Client: The target is the 10 kDa chaperonin, possibly just one domain of it: MKAIGNYIIVKELHETLTKTKGGLELTEKLKEDIRYRKGKIISSGPDILNKDQKILFDRVAGFPVEFDDNLYKVINIRDVIAVI

My starting antibody Fv is: VH: QVQLTESGPGLVAPSQSLSITCTVSGFSLEKYRMHWVRQPPGKGLEWLVVITSDGEVDYNSALKSRLSISKDNSKSQVFLKMNSLQTDDTAMYYCARSLSMDYWGQGTTLTVSS VL: DIELTQSPATLSVTPGDSVSLSCRASQSVDYPLHWYQQKSHESPRLLIKYITMSISGIPSRFSGSGSGTDFTLSINSVETEDFGMYFCQQMKGSSRTFGGGTKLEIK

In silico complex, binder last:
Amino acid sequence: MKAIGNYIIVKELHETLTKTKGGLELTEKLKEDIRYRKGKIISSGPDILNKDQKILFDRVAGFPVEFDDNLYKVINIRDVIAVI
Amino acid sequence: QVQLTESGPGLVAPSQSLSITCTVSGFSLEKYRMHWVRQPPGKGLEWLVVITSDGEVDYNSALKSRLSISKDNSKSQVFLKMNSLQTDDTAMYYCARSLSMDYWGQGTTLTVSS
Amino acid sequence: DIELTQSPATLSVTPGDSVSLSCRASQSVDYPLHWYQQKSHESPRLLIKYITMSISGIPSRFSGSGSGTDFTLSINSVETEDFGMYFCQQMKGSSRTFGGGTKLEIK
């Protein structure tokens, strides 16, 4: 699957459990208010980004795409906040 | 053509264990995750477990202590085991393919009764 | 776990009517919200995936909408073959739950 033009195909990266100093676990629902998500680039239309780079992107942007039993998101380069 | 077929014992006594098999064709278990879902008579659907293409497993937390899942990619078979059966485990048991459960088997009935 | 509440429990309609089936989540659900049809004595069939995505072989009279906690399956001009049960499902994180279902029946 290859991104074209200004589109970027990303796989969202998740932490499903987070422990605090006191041993308390934070769930995915506590993280749901965070606007931005971490993702790994699967394919980039723009040359300034490359496969396997990790990015922060706007979680409400783009569209889900199911491919080979995996969930990806197609976003525009304008939805990329930072390369990490 | 994608096909899924469940097979199991039909009738089992309380406290025994269930073993059911999903046999698939038309796709590879190396490429698709597989789910087990059950439906008690006249009731809704309850998700039980998923096994990913790479063999990672997630269980319904309420049933995790009683469930196990495995697969044999070369035989195109997925296996569900459930221990300590009770009468309220009586249901139709389905296997389903993929993230979105795009294909389902016809189901196999399990009755748990003395 | 995320609970899904479907309403109404039963919807009686005449063929040709247009209907909307509601699915409400106990907390926000991103894109993994799917709709299934189950006719009497049959296995569930996927109708709509990821809220709005159509499935090859499913009539265009079926459509999905919604966001956050409120989701809708719409059937424009119900046909006799559409009667049966309809379930929504969410797959957020490791959580996988089905709604209790809506029965669509002939008036």
């Amino acid at each position: 699957m290859k991104a074209i033009g200004n589109y970027i195909i990303v796989k969202e990266l998740h932490e499903t459990l987070t422990k605090t100093k006191g041993g308390l676990e934070l769930t995915e629902k506590l993280k749901e208010d965070i606007r931005y998500r971490k993702g790994k680039i699967i394919s980039s239309g723009p040359d300034i980004l490359n496969k396997d780079q990790k990015i922060l992107f706007d979680r409400v942007a783009g569209f889900p795409v199911e491919f080979d039993d995996n969930l990806y998101k197609v976003i525009n380069i304008r939805d990329v906040i930072a390369v990490i | 053509q994608v096909q899924l077929t469940e097979s199991g014992p039909g009738l089992v006594a309380p406290s025994q264990s269930l073993s059911i098999t999903c046999t698939v064709s038309g796709f590879s278990l190396e490429k698709y995750r597989m789910h087990w879902v059950r439906q008690p008579p006249g009731k809704g659907l309850e998700w039980l477990v998923v096994i990913t293409s790479d063999g990672e497993v997630d269980y319904n937390s309420a049933l995790k202590s009683r469930l196990s899942i495995s697969k044999d990619n070369s035989k195109s078979q997925v296996f569900l085991k459930m221990n300590s059966l009770q009468t309220d485990d009586t249901a139709m048991y389905y296997c389903a393919r993929s993230l979105s459960m795009d294909y389902w088997g016809q189901g196999t009935t399990l009755t748990v009764s003395s | 776990d995320i609970e899904l509440t479907q309403s109404p429990a039963t919807l009686s309609v005449t063929p040709g009517d247009s209907v909307s089936l509601s699915c409400r989540a106990s907390q926000s659900v991103d894109y993994p919200l799917h709709w299934y049809q189950q006719k009497s004595h049959e296995s569930p069939r996927l109708l709509i995936k990821y809220i709005t995505m159509s499935i090859s072989g499913i009539p265009s009279r079926f459509s999905g909408s919604g966001s956050g906690t409120d989701f809708t399956l719409s059937i424009n001009s119900v046909e006799t073959e559409d009667f049966g049960m309809y379930f929504c499902q969410q797959m957020k994180g490791s959580s996988r739950t089905f709604g209790g279902g809506t029965k669509l029946e002939i008036k």

How does it sit?

Consultant: Structures and outcomes here come from computer predictions, not laboratory measurements. Numbering runs sequentially along each chain; H: and L: mark the antibody's heavy and light chains, and unprefixed residues are the target's.

The heavy chain surrounds Asp69, in a target loop. H:Arg33 forms a salt bridge and hydrogen bonds with it, H:Tyr32 rests against it, and H:Leu99 reaches from there across Glu66, Asn70 and Leu71. The light chain covers the strand surface around Pro64. This design is our initial reference, and each step is compared with the reference it builds on.

Client: What about H:p.Arg33Ile/L:p.Tyr31Phe/L:p.Lys92Ser?

Consultant: H:Arg33 holds Asp69, L:Tyr31 lies against Pro64 and Lys73, and L:Lys92 pairs with Glu32. The combination is expected to hurt badly. No reliable pose emerges. Removing two salt bridges may explain this, but the replacements cannot be judged separately.

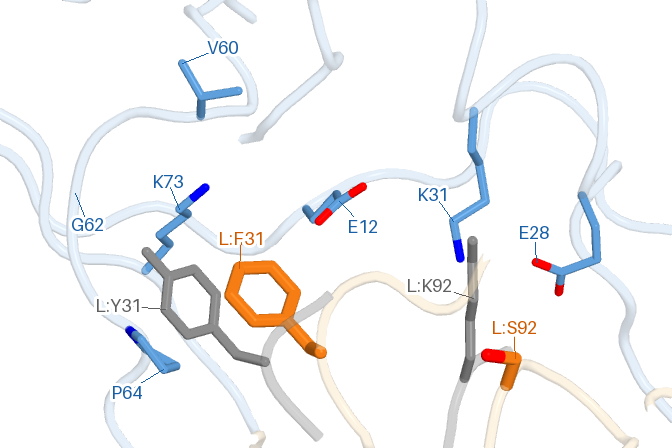
L:p.Tyr31Phe/L:p.Lys92Ser near Pro64 and Lys73, with old side chains gray, new ones orange and target residues blue. Dashes in these pictures mark polar contacts in a single prediction; a bond that most other predictions lack is treated as absent in the text.

Client: And H:p.Arg33Asn/L:p.Tyr31Asn?

Consultant: These change the same partners of Asp69 and of Pro64 and Lys73, and are expected to hurt. The pose is uncertain. Asparagine can hydrogen-bond, but probably substitutes poorly for a long cation or a broad ring.

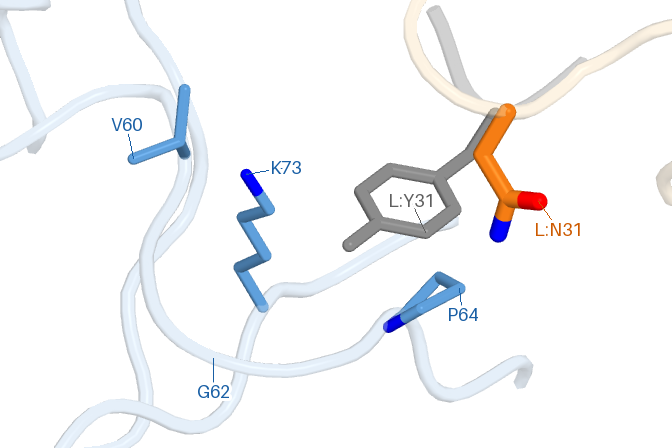
L:p.Tyr31Asn beside Pro64 and Lys73.

Client: What does H:p.Ser98His/L:p.Ser28Asn/L:p.Lys49Glu do?

Consultant: H:Ser98 grazes Glu66 and Asp69, L:Ser28 brushes Glu32, and framework residue L:Lys49 salt-bridges Glu66. This step is expected to hurt. H:His98 hydrogen-bonds to Glu66 and L:Asn28 to Glu32, but L:Glu49 puts negative charge beside Glu66. That repulsion may contribute, as may H:Tyr32 and H:Leu99 losing Asp69.

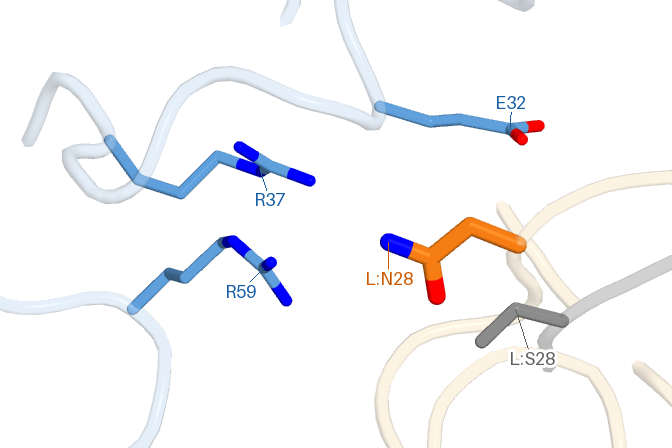
L:p.Ser28Asn with Glu32, Arg37 and Arg59.

Client: How about H:p.Arg33Tyr alone?

Consultant: Exchanging Asp69's salt-bridge partner for an aromatic ring is expected to hurt. The complex has no dependable pose. This isolates H:Arg33, suggesting that its charge and flexible reach suit the acidic loop.

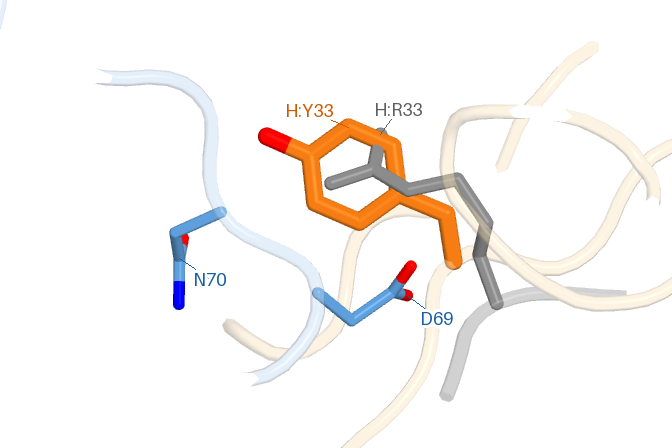
H:p.Arg33Tyr near Asp69 and Asn70.

Client: Suppose we take H:p.Tyr32Trp/H:p.Ser98Leu/L:p.Met53Ile.

Consultant: H:Tyr32 leans on Asp69, H:Ser98 skims Glu66 and Asp69, and L:Met53 covers Pro64. Together the replacements are expected to hurt. The pose moves: H:Trp32 spans Glu66 through Asp69, H:Leu98 meets Glu66 and L:Ile53 keeps Pro64, but H:Leu99 loses Asp69. The added bulk may displace the heavy-chain loops.

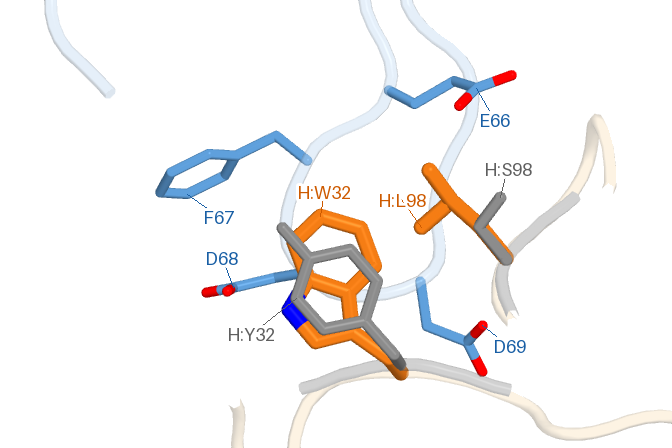
H:p.Tyr32Trp/H:p.Ser98Leu beside Glu66 through Asp69, with the old binder overlaid on the new pose.

Client: What about H:p.Glu56Lys?

Consultant: H:Glu56, in CDR-H2, has no lasting target contact. Reversing its charge is expected to help, and this becomes the reference. The lysine makes no lasting contact either, so any explanation is indirect: a more positive binder may complement this acidic site.

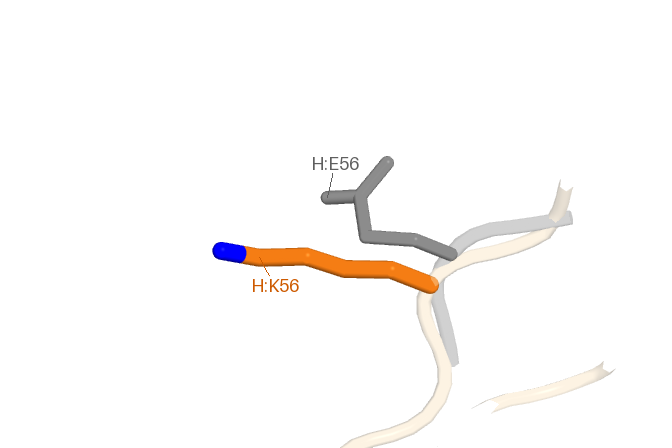
H:p.Glu56Lys, with no target residue close enough to draw.

Client: And H:p.Leu99Gly?

Consultant: This CDR-H3 leucine nestles against Glu66, Asn70 and Leu71, while its backbone hydrogen-bonds to Asp69. Glycine is expected to hurt severely. No convincing pose remains, probably because central hydrophobic packing disappears and the loop becomes more flexible.

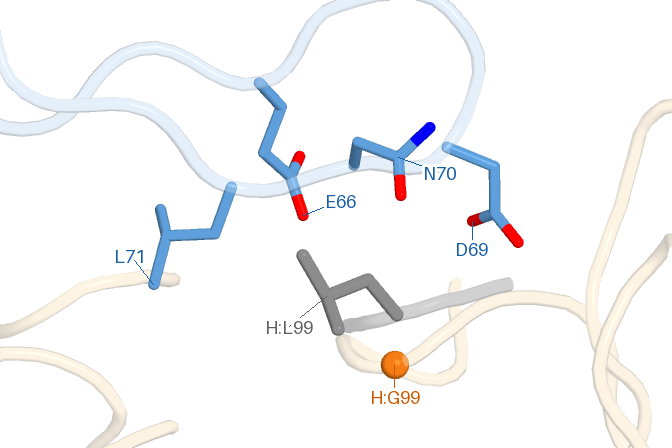
H:p.Leu99Gly overlaid on the earlier pose, with Glu66, Asp69, Asn70 and Leu71.

Client: Next door, H:p.Ser98Ile?

Consultant: The serine only brushes Asp69. Isoleucine is expected to hurt, and merely grazes Glu66. H:Ser53 picks up Asp69, but H:Tyr32's packing and H:Leu99's backbone bond there disappear. The position may have little room for bulk.

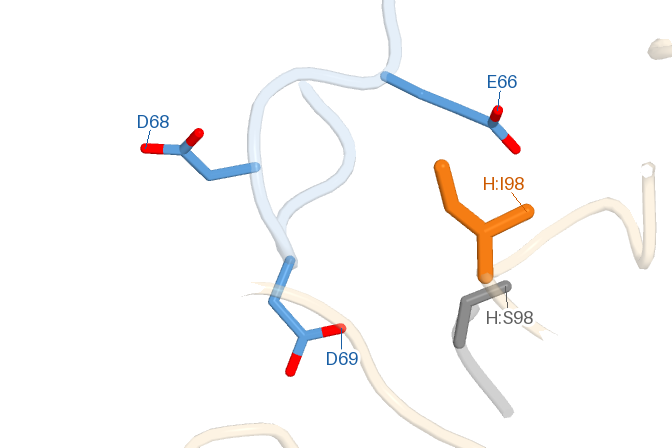
H:p.Ser98Ile near Glu66, Asp68 and Asp69.

Client: What happens with L:p.Tyr31Met/L:p.Tyr50Glu?

Consultant: Both tyrosines cover Pro64 and Leu71. L:Tyr31 also reaches Lys73, while L:Tyr50 packs against Glu66 and hydrogen-bonds to it. Replacing both is expected to hurt greatly. The binder has no reliable placement, plausibly because two rings vanish and an acid arrives near Glu66.

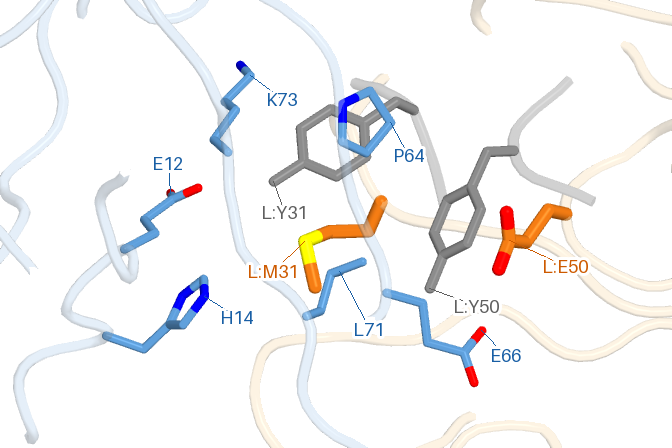
L:p.Tyr31Met/L:p.Tyr50Glu with Pro64, Glu66, Leu71 and Lys73.

Client: Consider H:p.Arg33Lys/L:p.Ser28Asn/L:p.Tyr50Met.

Consultant: H:Arg33 grips Asp69, L:Ser28's backbone now bonds to Glu32, and L:Tyr50 spans Pro64, Glu66 and Leu71. The set is expected to hurt. H:Lys33 hydrogen-bonds to Asp69 and Asn70 but lacks the salt bridge, L:Asn28 loses Glu32, and L:Met50 retains only Leu71. Any of these losses could matter; positive charge alone evidently need not reproduce arginine's geometry.

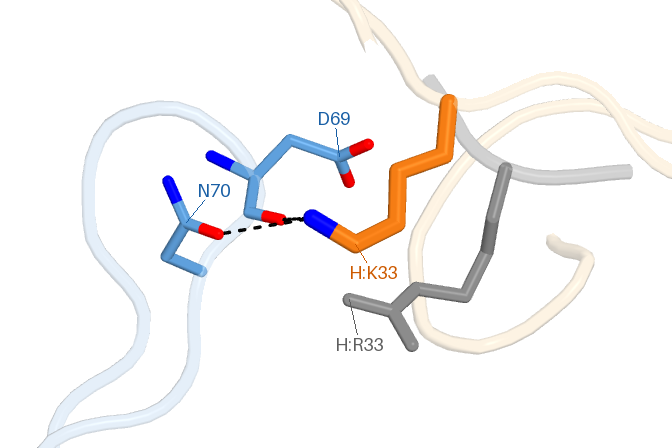
H:p.Arg33Lys beside Asp69 and Asn70.

Client: How does H:p.Ser98Ala/H:p.Leu99Ile fare?

Consultant: H:Ser98 skims Asp69; H:Leu99 bonds to it through the backbone and covers Glu66, Asn70 and Leu71. This pair is expected to help, giving a new reference. H:Ala98 grazes Glu66, and H:Ile99 keeps the packing without the backbone bond. H:Lys31 gains a salt bridge to Asp68 and, like H:Ser53, a backbone bond to Asp69, although H:Tyr32's packing and L:Lys49's salt bridge go. A small residue beside a branched hydrophobic one may seat the loop better, but neither earns the credit alone.

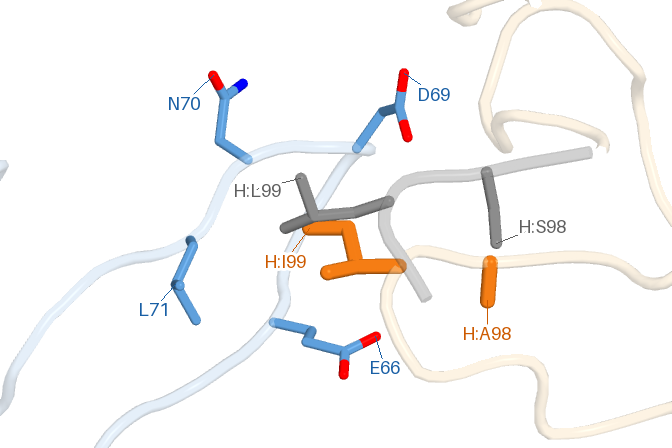
H:p.Ser98Ala/H:p.Leu99Ile with Glu66, Asp69, Asn70 and Leu71.

Client: And L:p.Ser54Leu/L:p.Ile55Glu?

Consultant: Neither CDR-L2 residue steadily touches the target. The step is expected to make little difference, so the reference stays. The new side chains also remain clear of the target, which probably explains the tolerance.

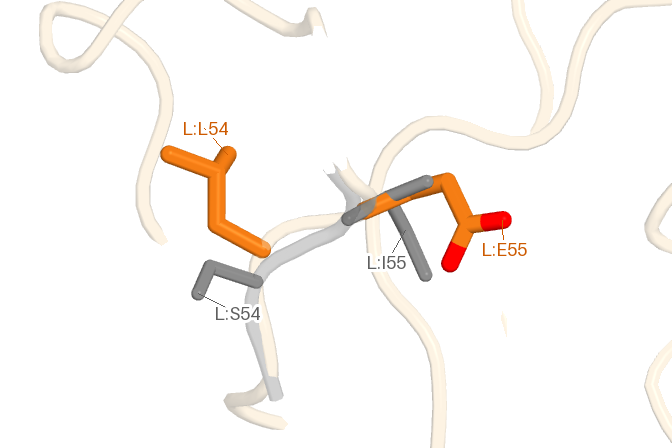
L:p.Ser54Leu/L:p.Ile55Glu, with the old binder overlaid on the new pose and no target residue close enough to draw.

Client: What about H:p.Ile99Leu/L:p.Tyr50Ile?

Consultant: Both existing residues contact Glu66 and Leu71, with H:Ile99 also reaching Asn70 and L:Tyr50 Pro64. The pair is expected to hurt. In a shifted pose, H:Leu99 regains its Asp69 bond but loses Asn70, L:Ile50 touches only Pro64, and H:Lys31 releases Asp68 and Asp69. Losing the tyrosine's reach is a plausible cause, though not an isolated one.

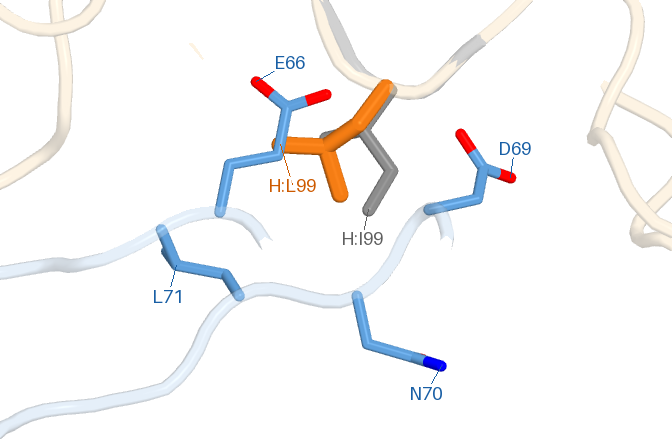
H:p.Ile99Leu near Glu66, Asp69, Asn70 and Leu71, with the old binder overlaid on the new pose.

Client: And L:p.Tyr50Trp by itself?

Consultant: The tyrosine combines packing across Pro64, Glu66 and Leu71 with a hydrogen bond to Glu66. A larger ring is expected to hurt. Tryptophan keeps Glu66 and Leu71 but misses Pro64, and H:Lys31 again loses its hold. Tyrosine's particular shape appears to matter beyond aromaticity.

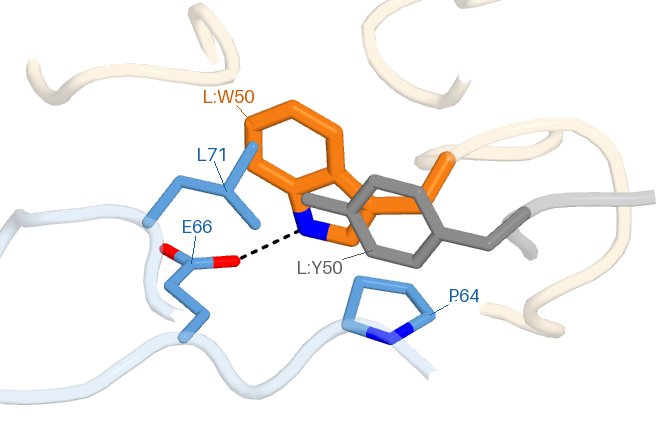
L:p.Tyr50Trp with Pro64, Glu66 and Leu71.

Client: What does L:p.Met53Gln do?

Consultant: The methionine rests on Pro64. Glutamine is expected to leave things about the same, and the reference holds. It hydrogen-bonds to Pro64's backbone, while H:Lys31 loses its backbone bond to Asp69. The polar contact seemingly makes an even trade for the packing.

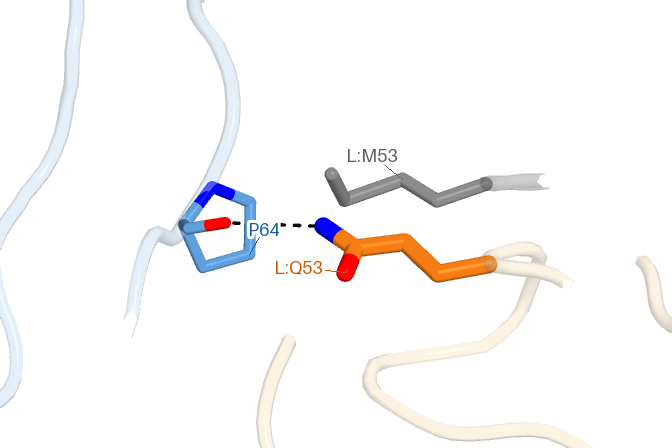
L:p.Met53Gln beside Pro64.

Client: And L:p.Pro32His/L:p.Met53Gln/L:p.Ser54Leu?

Consultant: L:Met53 lies on Pro64, while L:Pro32 and L:Ser54 have no persistent contacts. This combination is expected to help and becomes the reference. L:His32 brushes Leu71, L:Gln53 bonds to Pro64's backbone, and L:Leu54 stays clear. L:Tyr31 loses Leu71, but L:Asp30 no longer sits near the like-charged Glu12, which may ease repulsion. The other two replacements appeared in neutral steps, so histidine is a candidate cause, though it is never tested alone.

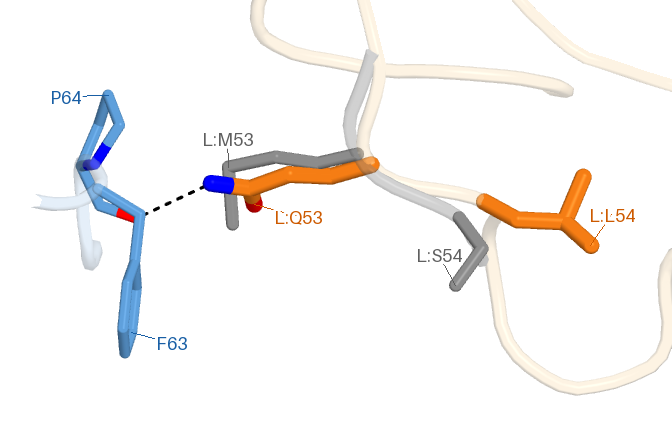
L:p.Met53Gln/L:p.Ser54Leu near Phe63 and Pro64, with the old binder overlaid on the new pose.

Client: Which design comes out best overall?

Consultant: That latest reference, which carries H:p.Glu56Lys/H:p.Ser98Ala/H:p.Leu99Ile/L:p.Pro32His/L:p.Met53Gln/L:p.Ser54Leu. It ranks far above the start, with a confidently predicted interface, although real binding is unknown.

Its sequence is: VH: QVQLTESGPGLVAPSQSLSITCTVSGFSLEKYRMHWVRQPPGKGLEWLVVITSDGKVDYNSALKSRLSISKDNSKSQVFLKMNSLQTDDTAMYYCARAISMDYWGQGTTLTVSS VL: DIELTQSPATLSVTPGDSVSLSCRASQSVDYHLHWYQQKSHESPRLLIKYITQLISGIPSRFSGSGSGTDFTLSINSVETEDFGMYFCQQMKGSSRTFGGGTKLEIK

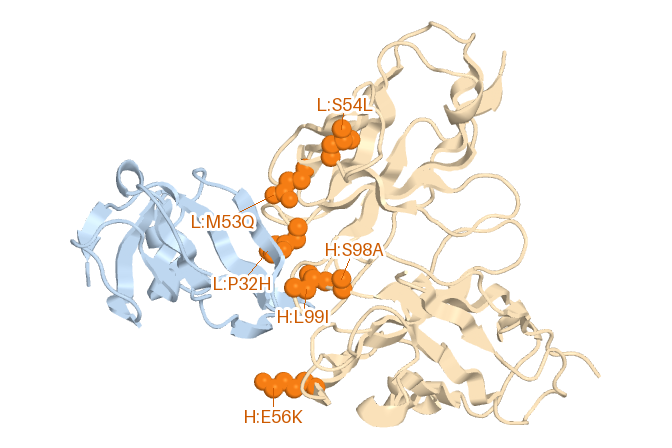
The final complex, target pale blue and binder pale orange, with side chains that differ from the start as orange spheres.

Client: So what does this target want from a binder?

Consultant: The predictions favor arginine at H:33 to pair with Asp69, supported by hydrogen bonds from H:Lys31's backbone and H:Ser53. They favor a branched hydrophobic residue at H:99 against Glu66, Asn70 and Leu71, with a small neighbor at H:98 and H:Ser100 hydrogen-bonding to Glu66. Tyrosine suits L:50, where it spans Pro64 and Leu71 and bonds to Glu66. L:Tyr31 covers Glu12, Pro64 and Lys73, though its replacements all come with other changes, and L:Asp30 pairs with Arg37. Outside the contacts, lysine is preferred to glutamate at H:56, while L:53 accepts methionine or glutamine.

They disfavor giving up H:Arg33, bulk at H:98, glycine at H:99, even tryptophan in place of L:Tyr50, and probably acidic side chains facing Glu66.